What a minibinder needs at the surface of the aspartate carbamoyltransferase regulatory chain

The surface covered by the binder consists of an exposed strand edge, a neighbouring helix and several loops, with hydrophobic side chains in the middle and charged ones at the rim. It belongs to our target, the regulatory chain of aspartate carbamoyltransferase. An 81-residue minibinder lays its second strand along that edge and rests its first helix alongside.

Target sequence: MKQLKVDAIKDGTVIDHIPAGKAMKVLNILKLKDSDVVMVGVNLASRKFAKKDLIKIENRELSGDEVDRIALIAPDANISIIRNFEVVKKSEVNIPEKLSAIIVCQNHKCITNTEPVTTCFYVEARNPIMVRCHYCEKSFGADEIKIAGIPVLAVN

Starting binder: DELVLELEIDGKKLIVVFDRDDANESLRRFLRSVLEAAESPDAKDESIRGFNLEKLEKKKEVEVTLKVNGKEITATLRRIQ

Predicted structure:
């Protein structure tokens, strides 16, 4: 027997193929409530990677905005919607070409950091991800991208 | 074989699942990711204490502390299976 009962959810969402070590970043960009039941598979075996993370969320289906945020952290992730213990939809995440209000510009002199201007980024490259700010025209790689989010754990 | 634990930090609980063969590394990665998600992750001074699989198996509960650059996270791990 390979499945644990904790892996079986009646209704909710499974986010699979998250790069190992990235599950908390994914959780933090989701606006989870304290009542949400969440399971995190950490550093598990994967066919696509040497190791992966996995998230299961009971009674929650993700919005398109939330899926877009996940794609920036886990571009190879799969999202499965579970209803009545069955996968009713399974889709891959995809980074859109234009990213509005998702990425915080790391150029502190950018107008988006000094005035109430919504950020706008364009994807220049994938794997590894590179994005370019519409306003200041600077480019940022994966290690420089900051996504707006609220910490789920370690909150003061 | 999988290790299923309830992890609690400051009253908030998660179910975490580790590969038993990698449990120490998996816990370290998880706790480190909690710190990194809350702050910029340039930290180099890292220590972890309190995790012991034998103690967890016998007592069903252990307290683990990760310290990075003067910040600490303390988690309570409870064995589910």

All structures and binding effects here are computed estimates, and it would take experiments to confirm them. Each step mutates the reference, meaning the best design so far, and is judged against it. Mutations are always in the binder, and target residues are identified as such.

1. Q: We begin with D19S+F30S. In strand 2, D19 grazes target V42 and L44, while F30 in helix 1 rests against target M24 and V42. Would you keep this variant or drop it? A: Drop it; predicted binding suffers badly. No reliable bound arrangement emerges. Replacing a large hydrophobic ring with a small hydroxyl group plausibly strips the helix of an anchor, although the two mutations cannot be judged separately.

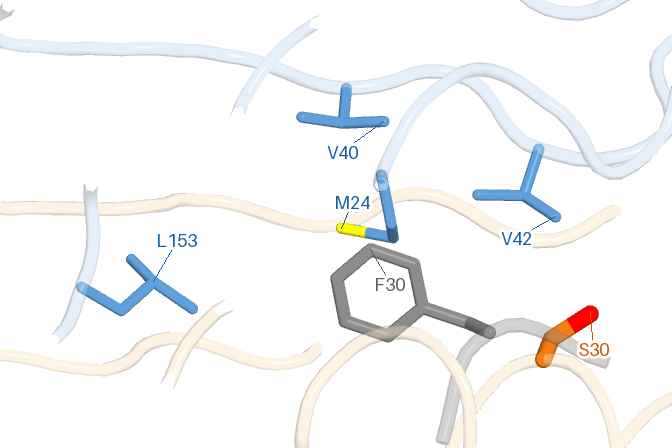
F30S near target M24, V40, V42 and L153, with the old side chain in gray, the new one in orange and target residues in blue. Throughout, dashed lines are the polar contacts of just the one model drawn; the description keeps to bonds found in a majority of the models.

2. Q: E2 in strand 1 brushes target L4, and the loop residue D22 forms a salt bridge with target K51. Which way does affinity move with E2R+D22F? A: Nowhere much, by prediction, so the reference stays. R2 lightly touches target V6 and L44, and F22 lies against target K51. Packing against the lysine may compensate for the lost charge pair.

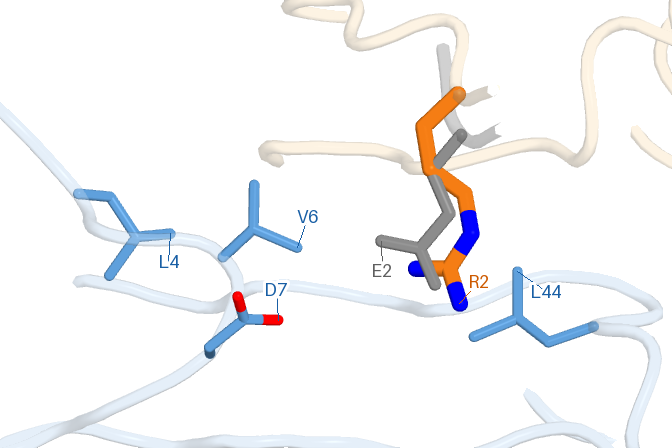
E2R with target L4, V6, D7 and L44.

3. Q: I9 in strand 1 contacts target L153, and L14 in strand 2 contacts target V38. Is I9V+L14K favourable or unfavourable for binding? A: Unfavourable in the model, and we discard it. V9 has no lasting contact, while K14 reaches target L27 and N156, hydrogen bonding to the latter's backbone. Binder E2 also gains a hydrogen bond to the backbone of target K5. These additions apparently fail to repay the lost hydrophobic packing.

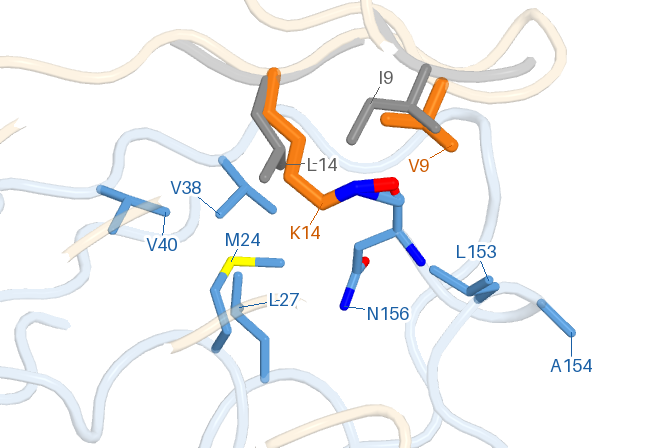
I9V+L14K with target M24, L27, V38, V40, L153, A154 and N156.

4. Q: In strand 2, L14 sits against target V38, while V17 touches target V6 and M39 and pairs its backbone with target V40 and V42. Is L14G+V17I likely to make the binder stickier? A: No, it is predicted to be less sticky, so we leave it behind. I17 keeps the backbone bonds and meets target L4 and V6, and binder K71 picks up target V155, but G14 hardly reaches target V38. Glycine removes a side chain and tends to loosen strands, making it the likelier cause.

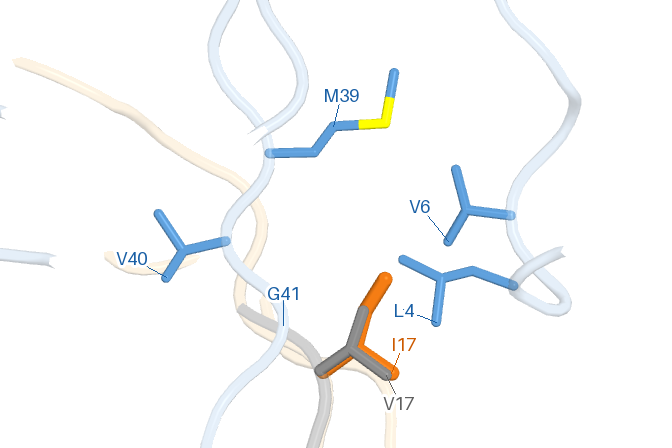
V17I with target L4, V6, M39, V40 and G41.

5. Q: In strand 2, V16 skims target V40 and F18 leans on target V42; from the helix, F30 covers target M24 and V42. May I ask whether V16I+F18W+F30I is bad news for binding? A: Yes, the prediction is very bad news, and the reference stands. The binder cannot be placed with confidence. All three replacements are hydrophobic, so shape probably matters: tryptophan may crowd the site, or isoleucine may fill the space at position 30 poorly.

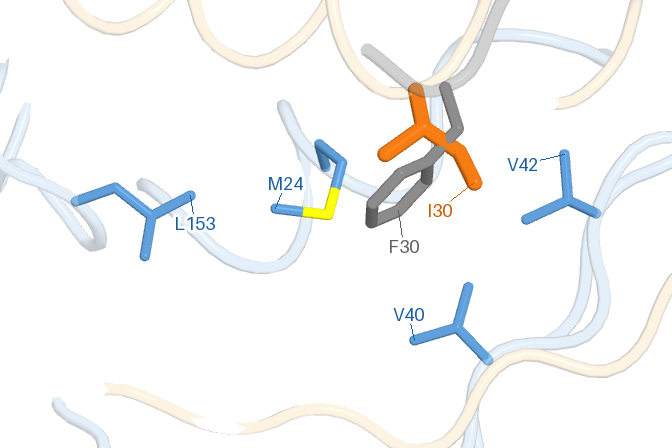
F30I with target M24, V40, V42 and L153.

6. Q: D10, in a loop, has no stable partner on the target, and A37 in helix 1 only grazes target M24 and N28. What's the verdict on D10R+A37S? A: Favourable: computed binding improves, and this becomes the reference. R10 lies against target V155 and S37 hydrogen bonds to target N28, though binder V4 loses its packing with target V6. Both mutations give an underused position a partner, and either could account for the gain.

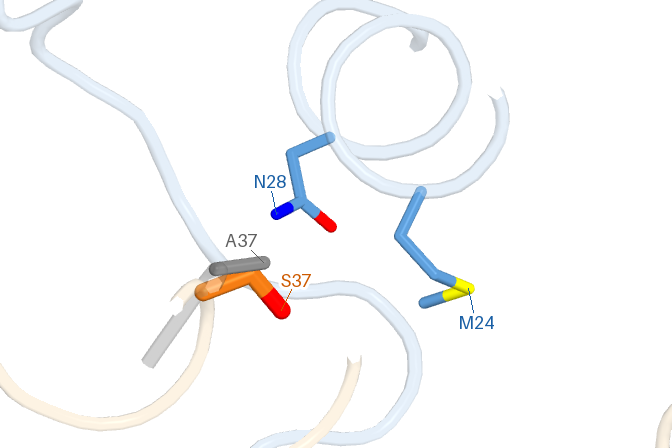
A37S with target M24 and N28.

7. Q: In this reference, V16 contacts target V42, D19 brushes the target loop from V42 to A45 as well as target K51, and A38 in helix 1 meets target V155. Would you keep V16L+D19E+A38M or drop it? A: Keep it; predicted binding improves, and the reference takes on all three mutations. The binder shifts, with L16 settling on target V40 and binder K12 reaching target L32. E19 lies along target L44 and A45, hydrogen bonds to the latter's backbone and forms a salt bridge with target K51. M38 only skims target L153 and V155. Glutamate's extra reach is a tempting explanation, but the leucine or the shift could matter as much.

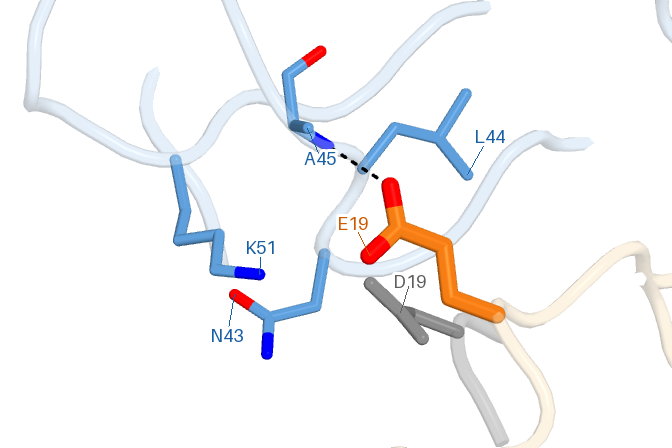
D19E with target N43, L44, A45 and K51.

8. Q: K12 in strand 2 touches target L32, K33 and V152 and pairs its charge with target D34. I15 rests on target M39 and makes backbone hydrogen bonds with target V38 and V40. In which direction does K12F+I15T move affinity? A: Modelled affinity stays about put, and so does the reference. F12 gives up the salt bridge but packs against the same residues plus target L153, perhaps an even trade. T15 preserves the contacts of I15, as befits a branched residue well suited to strands.

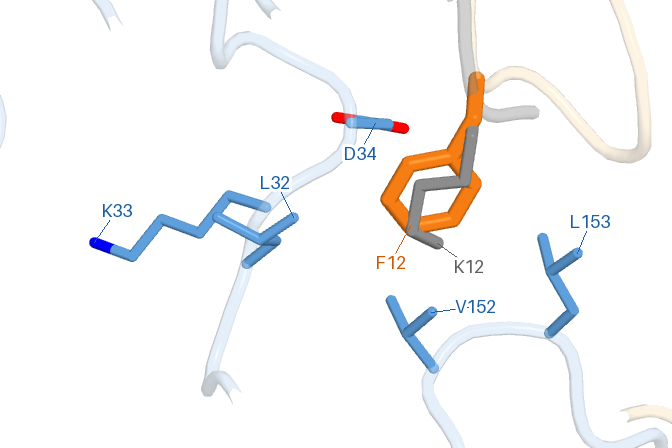
K12F with target L32, K33, D34, V152 and L153.

9. Q: Now take K12F+T65I+I73Y. K12 has its salt bridge to target D34, T65 in strand 4 has no regular target contact, and I73 in strand 5 touches target V155. Favourable or unfavourable? A: Neither; it looks neutral in the prediction and is not adopted. F12 meets target K33, D34, V152 and L153, and binder S37 gains target M24. Neither I65 nor Y73 holds a contact, suggesting that the one at position 73 is dispensable or compensated.

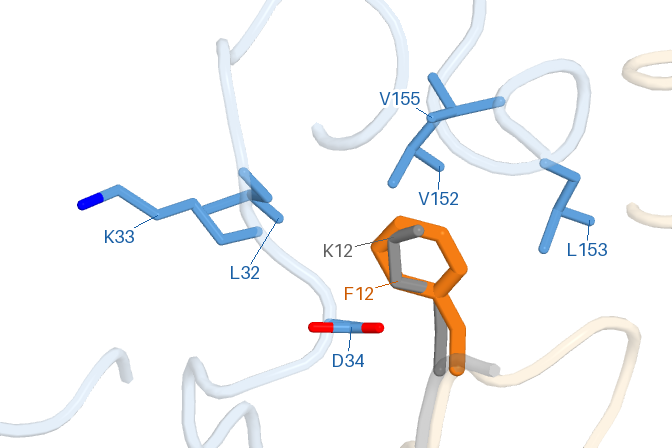
K12F with target L32, K33, D34, V152, L153 and V155.

10. Q: K12F+S40G replaces the same lysine beside target D34, along with a loop serine that makes no persistent contact. Is the binder likely to be stickier? A: No, binding is expected to be about unchanged, and we retain the reference. F12 again lies against target K33, D34, V152 and L153, while G40 stays unengaged. With three different sets of companions, a ring seems able to stand in for this lysine without bettering it.

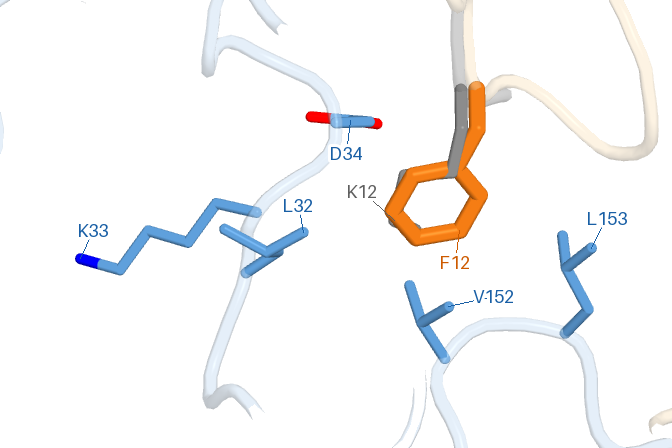
K12F beside target L32, K33, D34, V152 and L153.

11. Q: R10 now hydrogen bonds to the backbone of target A154, E19 engages target L44, A45 and K51, and the terminal Q81 brushes target K5. Would you say R10G+E19D+Q81N is bad news? A: No, the predicted news is neither good nor bad, and the reference holds. G10 merely grazes target A154 and V155, D19 grazes target V42 and L44, N81 has no steady partner, and binder K12 lets go of target L32. The contacts do not explain this tolerance, which cautions against crediting R10 or E19 alone for the earlier gains.

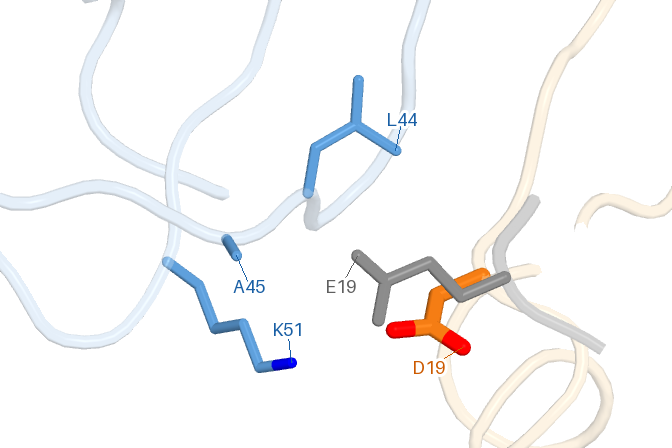
E19D with target L44, A45 and K51.

12. Q: L14 nestles against target L27 and V38, and I73 against target V155. What's the verdict on L14F+I73Y? A: Neutral. Computed binding is much the same, so neither mutation is carried forward. Both new rings keep the old partners, and F14 adds target L153. Binder K12 trades target L32 for L153, and binder S37 gains target M24. Set beside lysine and glycine, phenylalanine suggests that position 14 needs hydrophobic bulk but is flexible about shape.

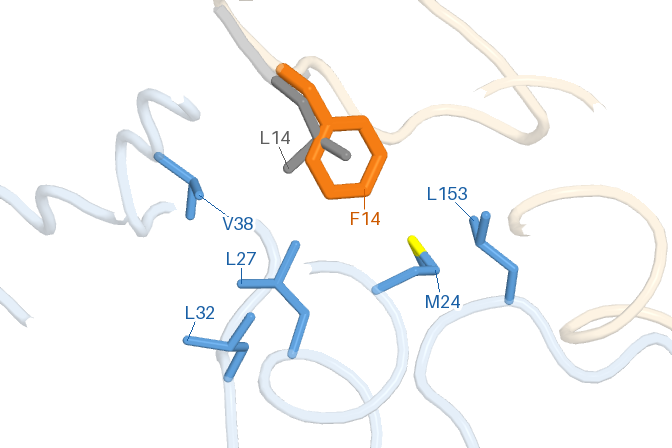
L14F with target M24, L27, L32, V38 and L153.

13. Q: E19 holds target L44, A45 and K51, and F30 covers target M24 and V42. Would you keep or drop E19W+F30I? A: Drop it; binding is predicted to suffer greatly. W19 abandons those partners for target K2, and binder D22 loses a hydrogen bond to target N43. I30 still touches target M24 and V42. Tryptophan may be too bulky for this loop, but F30I also features in the large loss at step 5, so the missing ring is equally suspect.

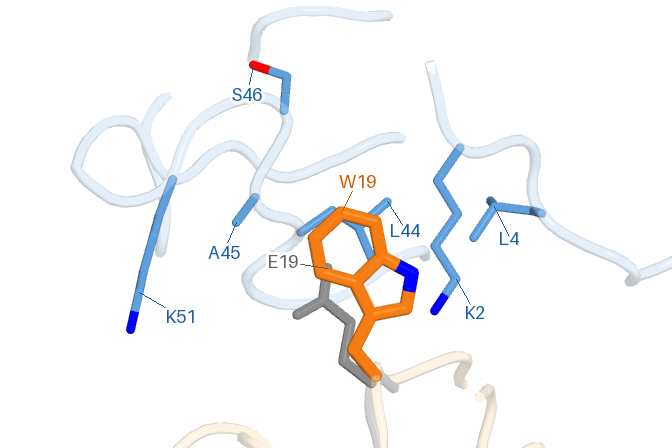
E19W with target K2, L4, L44, A45, S46 and K51.

14. Q: I9 presses on target L153, and L16 on target V40. Where does affinity go with I9F+L16M? A: Downward, the model says, so the reference remains. F9 still contacts target L153, but M16 scarcely reaches target V40, and binder K12 loses target L32. Looser packing at position 16 may be responsible, although a ring could also fit position 9 less well.

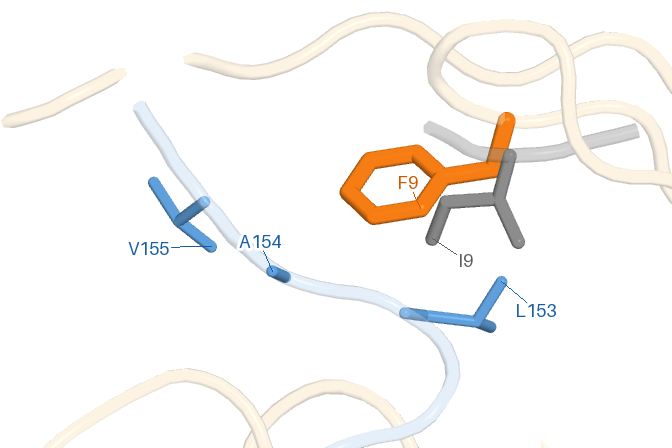
I9F with target L153, A154 and V155.

15. Q: S40 and I80 lie in loops, and neither keeps in contact with the target. Is S40G+I80L favourable or unfavourable? A: Neither; the computed effect looks neutral, and the reference is unchanged. G40 and L80 are just as uninvolved, which is probably why the interface is indifferent to them.

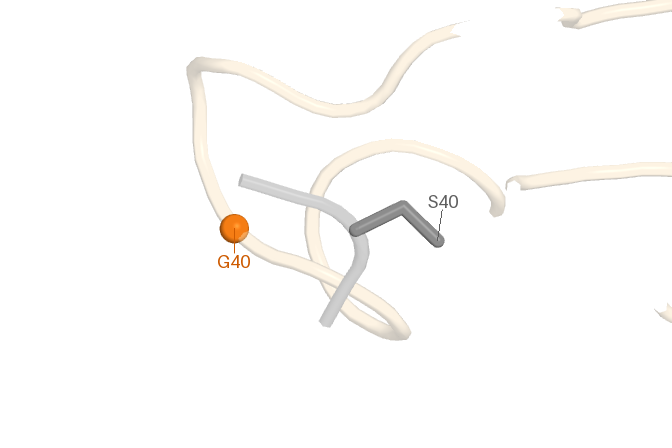
S40G, with the old binder laid onto the new pose and no target residue near enough to draw.

16. Q: V4 in strand 1 brushes target K5. In helix 1, S26 hydrogen bonds to target N43 and F30 sits on target M24 and V42. Is V4I+S26Q+F30V likely to make the binder stickier? A: No, less sticky by prediction, and we set it aside. I4 has no stable contact, Q26 lies against target V42 and N43 without the hydrogen bond, and V30 meets the ring's partners with a much smaller side chain. The lost bond, the lost bulk or both could explain the decline.

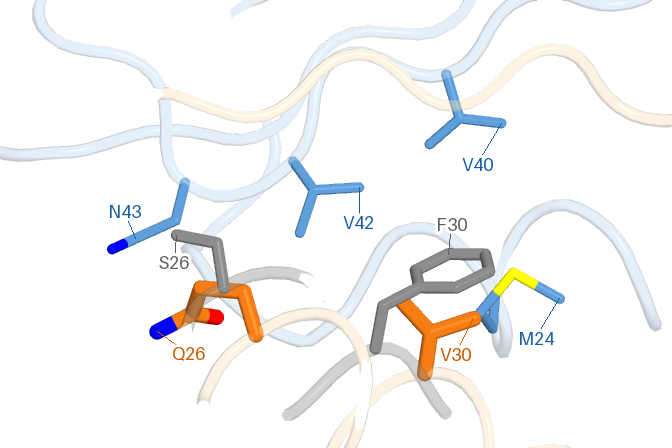
S26Q+F30V with target M24, V40, V42 and N43.

17. Q: V4 lightly touches target K5, while I15 contacts target M39 and pairs with the backbone of target V38 and V40. May I ask whether V4I+I15T is bad news? A: No, it is predicted to be neither good nor bad, and we keep the reference. I4 makes no lasting contact and binder D22 loses its hydrogen bond to target N43, but T15 retains both packing and pairing. As in step 8, the backbone at position 15 seems to matter more than the choice between these side chains.

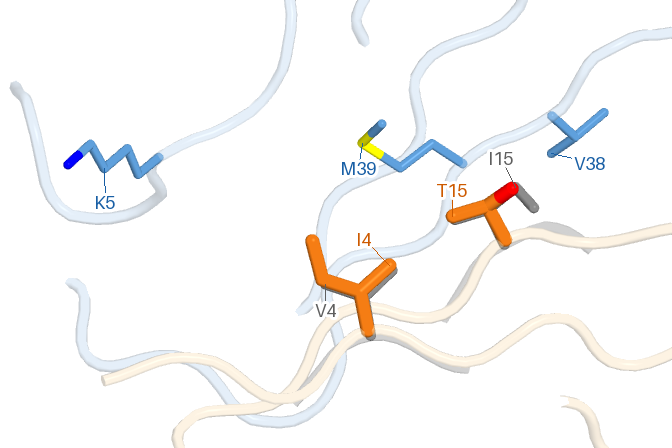
V4I+I15T with target K5, V38 and M39.

The best design overall is the reference from step 7, carrying D10R+V16L+D19E+A37S+A38M. It is predicted to bind far better than the starting design, and its interface is modelled with confidence.

Final binder: DELVLELEIRGKKLILVFERDDANESLRRFLRSVLESMESPDAKDESIRGFNLEKLEKKKEVEVTLKVNGKEITATLRRIQ

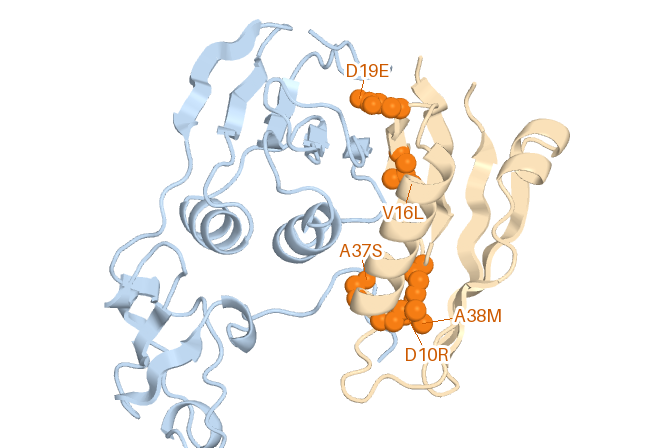
The whole final complex, with the target in pale blue, the binder in pale orange and the side chains that differ from the start as orange spheres.

So what does this target want? The predictions favour a binder strand whose backbone, at positions 15 and 17, pairs with target V38, V40 and V42. Position 15 accepts isoleucine or threonine. Around this pairing they favour well-fitted hydrophobic side chains: leucine or phenylalanine at 14 against target L27 and V38, leucine at 16 against target V40, phenylalanine at 18 against target V42, and isoleucine at 9 against target L153. From the helix, F30 and V34 cover target M24. Every variant that replaces F30 fares worse, though each also carries other mutations.

At the rim, the favoured design offers S26 and D22 to target N43, and the acids E19 and D22 to target K51. There is more freedom here and in nearby outlying positions, since aspartate at 19, glycine at 10 and phenylalanine at 12 or 22 all appear in neutral variants. With the caution that mutations come in groups, the predictions argue against glycine or lysine at 14, tryptophan at 18 or 19, a smaller or larger side chain at 9, and above all giving up the ring at 30.